# Designing a minibinder for a Tistrella hemerythrin domain-containing protein

The target is a hemerythrin domain-containing protein from Tistrella.

Target sequence: MSEIDGLLSMIESRYHPIPIDRLPAIVGLAETVYALCHDHPSHPARLIEALMRLQDLLTARIRTEAGILFPLIRIGGSPVVAEMVARLRIDQGVAAGQLDDIGAMTGGFRPPADASPSWRALYLALAGLADSLAEYDRVMTDRLFPLIGS

Starting binder: PSAESIRAILLGVVEVLEGRDYESVLRTLSEEERAGFRLVYRAVRKHYAGRDPLDVAAYVREVADLI

Computed backbone of the complex, before any changes:
Amino acid sequence: MSEIDGLLSMIESRYHPIPIDRLPAIVGLAETVYALCHDHPSHPARLIEALMRLQDLLTARIRTEAGILFPLIRIGGSPVVAEMVARLRIDQGVAAGQLDDIGAMTGGFRPPADASPSWRALYLALAGLADSLAEYDRVMTDRLFPLIGS
Amino acid sequence: PSAESIRAILLGVVEVLEGRDYESVLRTLSEEERAGFRLVYRAVRKHYAGRDPLDVAAYVREVADLI
């Protein structure tokens, strides 16, 4: 297995499942917290909407990477790879902006002192998701993109 | 190639997966796009070998719409 094939397989196994496997659970938990706590003055009214936009962005990215980009890289690449990488860099920026917005509306993932256990669990899950997505973007930018000459 | 050329290539792959003749689709693409089309089609056929081509076409169309 070539160095590139190994890196692609690692990304597909380690990072591609994270937002797909975890985001529906996080949205469901956010819905539970809304139902129980939406009257609380610290409750972030637009959090669910922001999570759904993030879910759409990450789903599109992963479909493009796993379905078209990575297969192209495996057969030797082409000028098509460079344009897809350029698009993915734009999408990384948009998704990072959504994560920044989620961080801001949750006070840096810090629940209020009187937060319920489900509220605390939600913010822990959000912080973990943000960390995982930052690591994924670093792997793409610092390891994959340099290997394919972009 | 431009984003428009990438979308044209991907939609061409969709047409072949939906049953259109490969050479007929290739002729609809610019000379510049044809090399990319051949590579993308080969990658898609290899990666999705054994999958229902209509399911693969729907997936590739979704990616084309994102470009």
């Amino acid at each position: 297995m070539s160095e590139i094939d190994g890196l692609l397989s690692m990304i597909e196994s380690r990072y591609h499942p994270i937002p797909i496997d975890r985001l529906p659970a996080i949205v469901g938990l956010a819905e539970t917290v809304y139902a129980l706590c939406h009257d609380h003055p610290s409750h972030p009214a637009r959090l669910i909407e922001a999570l759904m936009r993030l879910q759409d962005l990450l789903t599109a990215r992963i479909r493009t990477e796993a379905g078209i980009l990575f297969p192209l890289i495996r057969i030797g690449g082409s000028p098509v790879v460079a344009e897809m990488v350029a698009r993915l860099r734009i999408d990384q920026g948009v998704a990072a902006g959504q994560l920044d917005d989620i961080g801001a509306m949750t006070g840096g993932f810090r629940p209020p002192a009187d937060a319920s256990p489900s509220w605390r669990a939600l913010y822990l899950a959000l912080a973990g998701l943000a960390d995982s997505l930052a690591e994924y973007d670093r792997v793409m930018t610092d390891r994959l993109f340099p290997l394919i000459g972009s | 190639p431009s984003a428009e050329s990438i979308r044209a290539i991907l939609l061409g792959v969709v047409e072949v997966l939906e049953g259109r003749d490969y050479e007929s689709v290739l002729r609809t693409l610019s000379e510049e796009e044809r090399a990319g089309f051949r590579l993308v089609y080969r990658a898609v056929r290899k990666h999705y070998a054994g999958r229902d081509p209509l399911d693969v076409a729907a997936y590739v169309r979704e990616v084309a719409d994102l470009i």

All structures here are modeled, and the effects on binding are estimates that no experiment has tested.

## Mutant 1

Does P1→N damage binding to the target?

It doesn't; predicted binding holds steady. P1, at the binder's tip, rests against target P79 and V80. The polar asparagine finds no lasting partner, but binder S2 now meets target E83 and binder R42 meets target I75, which may offset the loss. The starting design remains the incumbent.

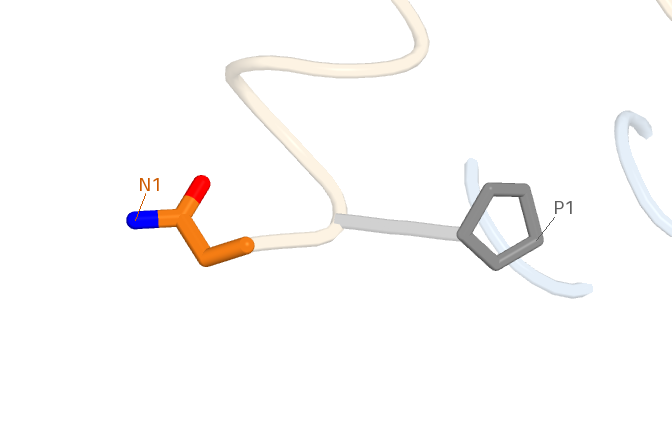
P1→N, with the old binder overlaid on the new pose and no target residue near enough to draw; close-ups show old side chains in gray, new ones in orange and target residues in blue. The close-ups each come from a single predicted structure, whose polar contacts are dashed; the description keeps to bonds found in a majority of the models.

## Mutant 2

After V63→L/L66→E/I67→V, does the binder attach better than before?

No, it is predicted to attach less well. In the incumbent's helix 4, V63 sits against target T64 and I68, and L66 against target A60, while I67 just grazes target R87. The mutant has no reliable modeled placement. A charge beside A60 or a larger residue at 63 could be unwelcome, but the changes cannot be judged separately.

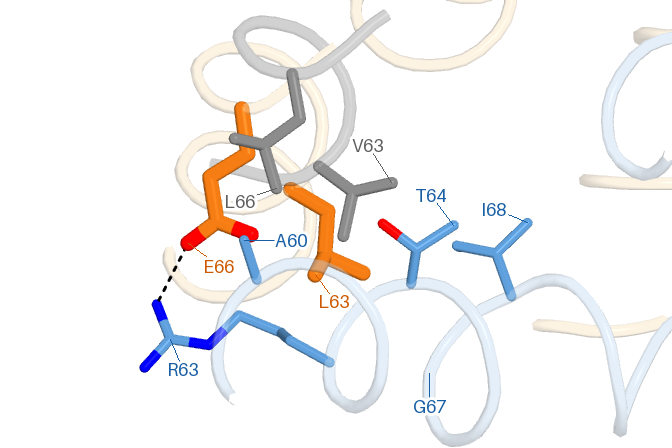
V63→L/L66→E with target A60, R63, T64, G67 and I68.

## Mutant 3

Would S2→R/Y48→H/V60→F tighten or loosen the grip on the target?

Loosen it greatly, the prediction says. Binder S2 hardly reaches target E83, but Y48 hydrogen-bonds to the backbone of target G67, and V60 lies against target I68. Histidine is shorter than tyrosine and phenylalanine much bulkier than valine, so a lost bond or crowding is plausible. The mutant's pose is too uncertain to tell.

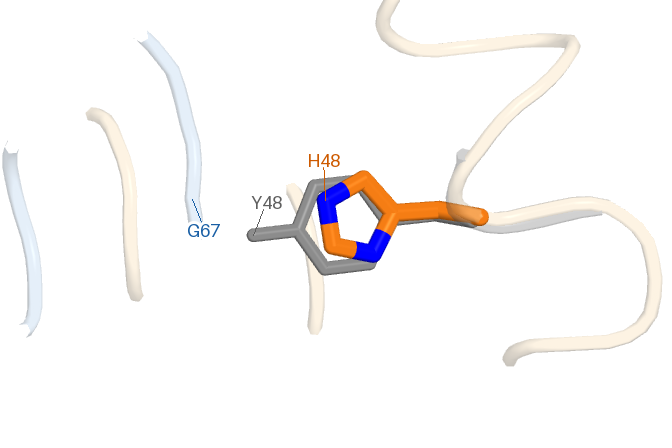
Y48→H near target G67, with the mutant overlaid on the incumbent's pose.

## Mutant 4

Does K46→R/H47→D/Y48→R harm binding?

It does; predicted binding suffers. These neighbors lie in binder helix 3, where K46 brushes target I75, H47 leans on target P71, and Y48 bonds to the target backbone at G67. Trading two rings for charged side chains may suit this uncharged patch poorly, though no dependable pose emerges to support that inference.

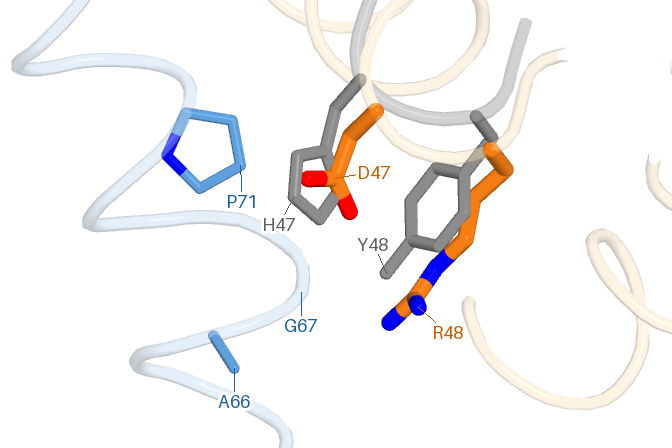
H47→D/Y48→R with target A66, G67 and P71.

## Mutant 5

Does R42→W/H47→Y/L66→F make the binder attach better?

No, the model expects weaker attachment. Each change installs a large aromatic side chain: at R42, which skims target I75; at H47, against target P71; and at L66, against target A60. Aromatic rings can bury much surface, but only where there is room. The mutant cannot be placed with confidence, so crowding is only a guess.

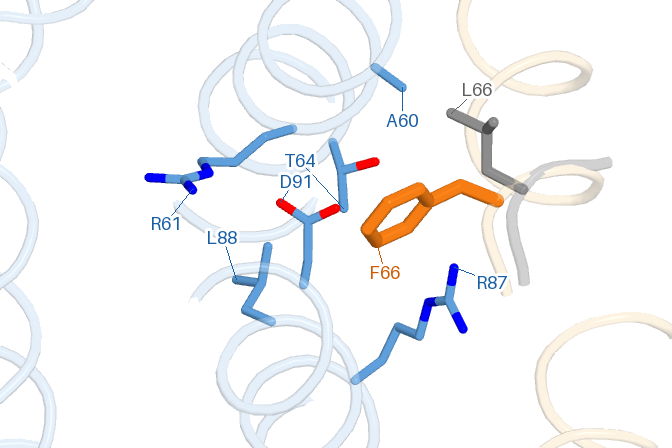
L66→F with target A60, R61, T64, R87, L88 and D91.

## Mutant 6

Would L10→A/R42→Q/Y59→G strengthen or weaken the hold?

Weaken it, by prediction. Binder L10 touches target I68, and Y59 covers target G67 while hydrogen-bonding to the backbone of target R63. R42 is peripheral. Alanine and glycine strip away the side chains that make those contacts, and glycine also tends to destabilize helices. Either could matter, but the mutant has no trustworthy pose to examine.

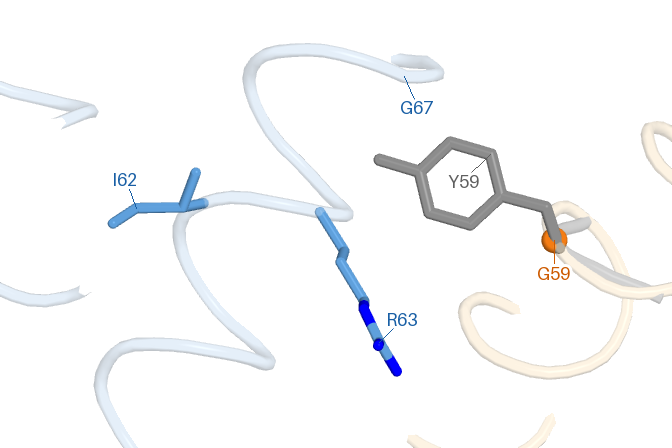
Y59→G near target I62, R63 and G67, with the mutant overlaid on the incumbent's pose.

## Mutant 7

Is P1→M/L66→V damaging to binding?

It isn't; predicted binding improves. At the binder's tip, methionine keeps the contact with target V80 and gives up P79. In helix 4, the smaller valine still reaches target A60. Elsewhere, binder R42 settles against target I75 and binder L39 leaves target S78. Both new side chains are nonpolar, like their partners, but neither can be credited alone. This mutant becomes the incumbent.

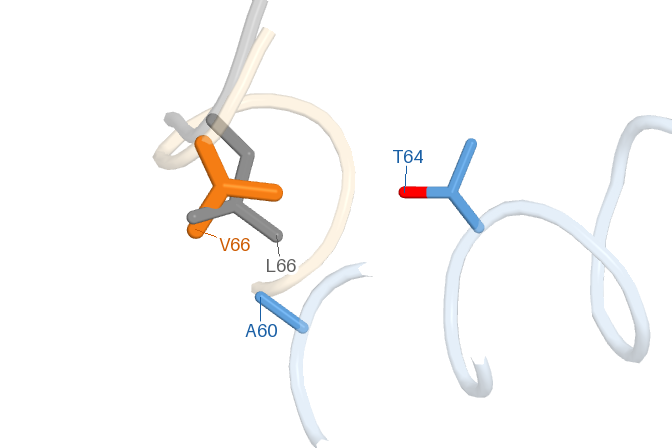
L66→V with target A60 and T64.

## Mutant 8

With H47→Q, does the binder attach better than the incumbent?

No, its predicted attachment is far poorer. Glutamine still touches target P71 from helix 3, so the contacts alone do not explain the drop. Perhaps histidine's flat, rigid ring fits against proline in a way that a flexible amide cannot. H47 stays.

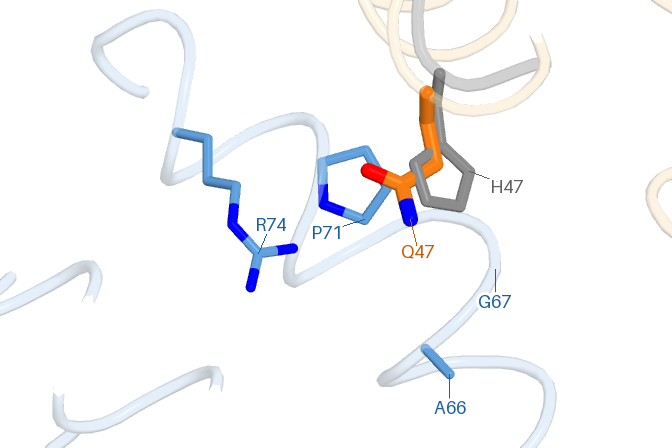
H47→Q with target A66, G67, P71 and R74.

## Mutant 9

Would V66→T tighten or loosen the grip?

Neither, in all likelihood, according to the model. Threonine has nearly the shape of valine, with a hydroxyl replacing a methyl, and it keeps the contact with target A60. This spot in binder helix 4 seems to tolerate some polarity. The incumbent retains V66.

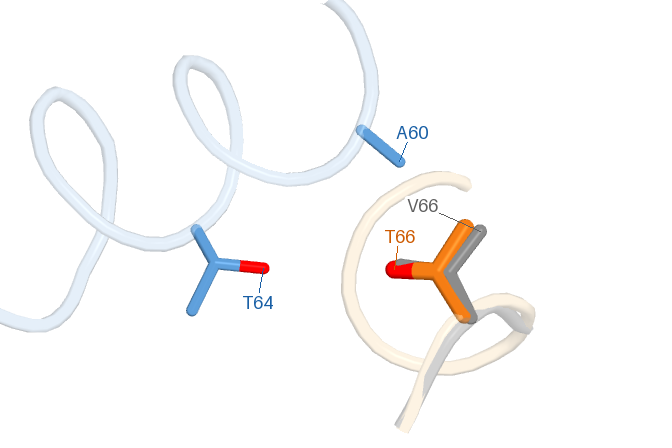
V66→T with target A60 and T64.

## Mutant 10

Does M1→V/I6→L impair binding?

It doesn't; computed binding is stable. Binder V1 meets target V80 as methionine does. In helix 1, L6 keeps target E83 but trades V80 for M84. Binder L39 and I67 gain contact with target S78 and R87 respectively, while binder L10 loses target I68. These gains and losses may cancel, and the incumbent stands.

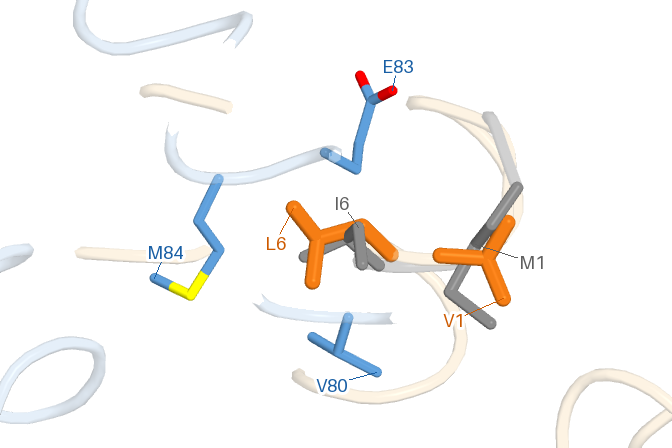
M1→V/I6→L with target V80, E83 and M84.

## Mutant 11

After A35→E/L39→Q/I67→M, is the binder better attached?

Yes, it is predicted to attach better. In binder helix 3, L39 only skirts target L72, I75 and G77, whereas Q39 lies against S78 in the target's loop and hydrogen-bonds to it. At the binder's end, M67 rests on target R87, replacing a backbone hydrogen bond to that residue. Position 35 has no lasting contact in either form, and binder Y48 loses its bond to target G67.

Pairing an amide with serine is an attractive explanation, but it is not tested alone. All three changes enter the incumbent.

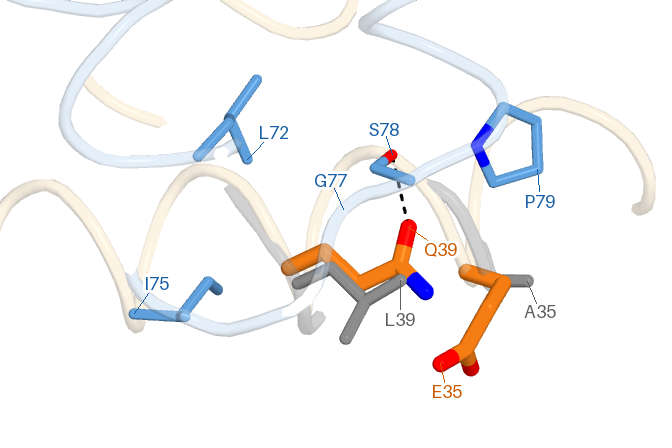
A35→E/L39→Q with target L72, I75, G77, S78 and P79.

## Mutant 12

In this new incumbent, would H47→Q firm up or loosen the grip?

Loosen it, the model predicts. Here binder H47 both touches target P71 and hydrogen-bonds to the backbone of target A66. Glutamine keeps the P71 contact but loses the bond, and a new one from binder Y48 to the same residue's backbone evidently does not compensate. Since the change also hurts in mutant 8, histidine's shape may matter as well as its bonding. H47 is retained.

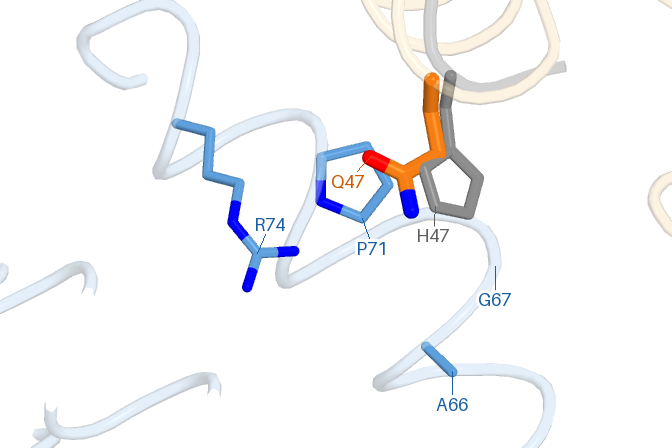
H47→Q in the updated binder, with target A66, G67, P71 and R74.

## Mutant 13

Does I6→V damage binding?

No; binding is predicted to improve. Valine, a carbon smaller, still contacts target V80 and E83 from helix 1. Binder A3 now reaches target E83, and binder M67 adds target E83 and M84, although binder V66 leaves target A60. The smaller side chain may let both ends of the binder settle closer to this target helix. V6 joins the incumbent.

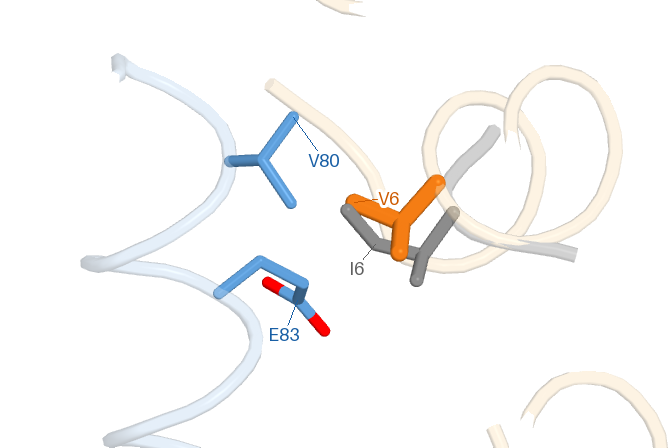
I6→V with target V80 and E83.

## Mutant 14

Does the binder attach better after Y48→F?

Yes, the modeled attachment is stronger. By now Y48, in binder helix 3, only grazes target G67. Without the hydroxyl, the ring lies against G67, and binder Y59 gains a hydrogen bond to that glycine's backbone. Glycine has no side chain, so it leaves a surface that a ring can approach closely, and an unpaired hydroxyl may hinder that approach. F48 is carried forward.

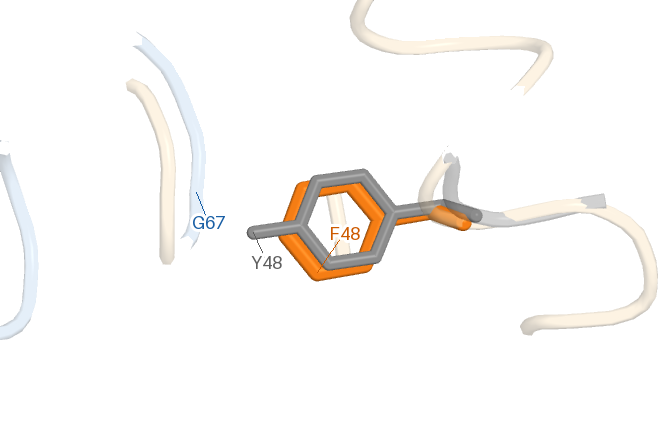
Y48→F with target G67.

## Mutant 15

Would V40→I tighten or loosen the hold?

Probably neither; predicted binding is about the same. From binder helix 3, both side chains touch target L72 and V80. This hydrophobic patch apparently accepts the extra carbon without rewarding it, and the incumbent keeps V40.

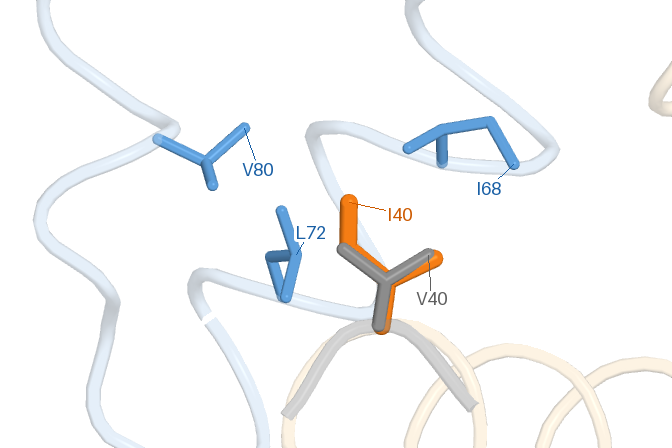
V40→I with target I68, L72 and V80.

## Mutant 16

Does R42→N hurt binding?

It doesn't; the prediction is essentially unchanged. Arginine and asparagine alike make only glancing contact with target I75, suggesting that neither length nor positive charge matters much at this edge of binder helix 3. The incumbent keeps R42.

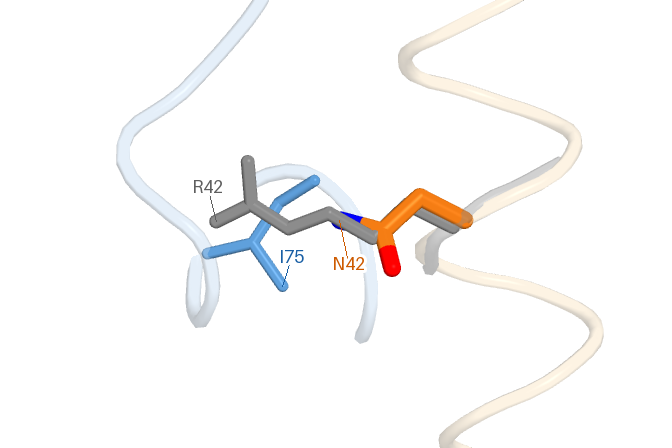
R42→N with target I75.

## What this target wants from a binder

The best design is mutant 14, which carries P1→M/I6→V/A35→E/L39→Q/Y48→F/L66→V/I67→M. It is predicted to bind far better than the start, and its interface is modeled with confidence.

Final binder: MSAESVRAILLGVVEVLEGRDYESVLRTLSEEEREGFRQVYRAVRKHFAGRDPLDVAAYVREVADVM

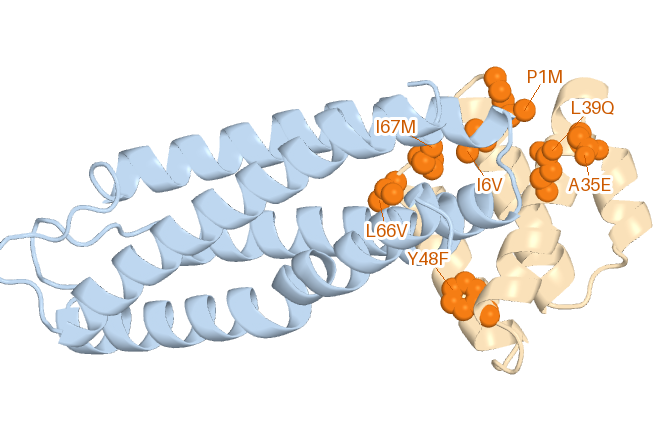
The final complex, with the target in pale blue, the binder in pale orange and side chains that differ from the start as orange spheres.

The predictions favor a nonpolar center. Binder L10, V60 and V63 meet target I68, V40 meets target L72 and V80, and A43 sits against target P71, L72 and I75. Isoleucine serves as well as valine at 40, while the other positions here are not varied alone.

Along target R63 to P71, they favor rings. Histidine at binder 47 contacts target P71 and bonds to the backbone of A66. Phenylalanine at 48 covers target G67, and tyrosine at 59 bonds to the backbone of target R63 and G67. The comparisons at 47 and 48 rest on single changes.

Near target V80 to R87, the predictions prefer valine to isoleucine at binder 6, with M1, A3 and M67 contributing contacts around it. Beside the target's loop, Q39 supplies a polar partner for S78, though its benefit, like that of the methionines, appears only in combination. Binder positions 1, 42 and 66 tolerate at least some polar replacements.

The clearest change to avoid is H47→Q. The predictions also disfavor combinations that put charges at binder 47, 48 or 66, add bulky rings at 47, 60 or 66, or strip down L10 and Y59, although the individual culprits in those mutants remain unknown.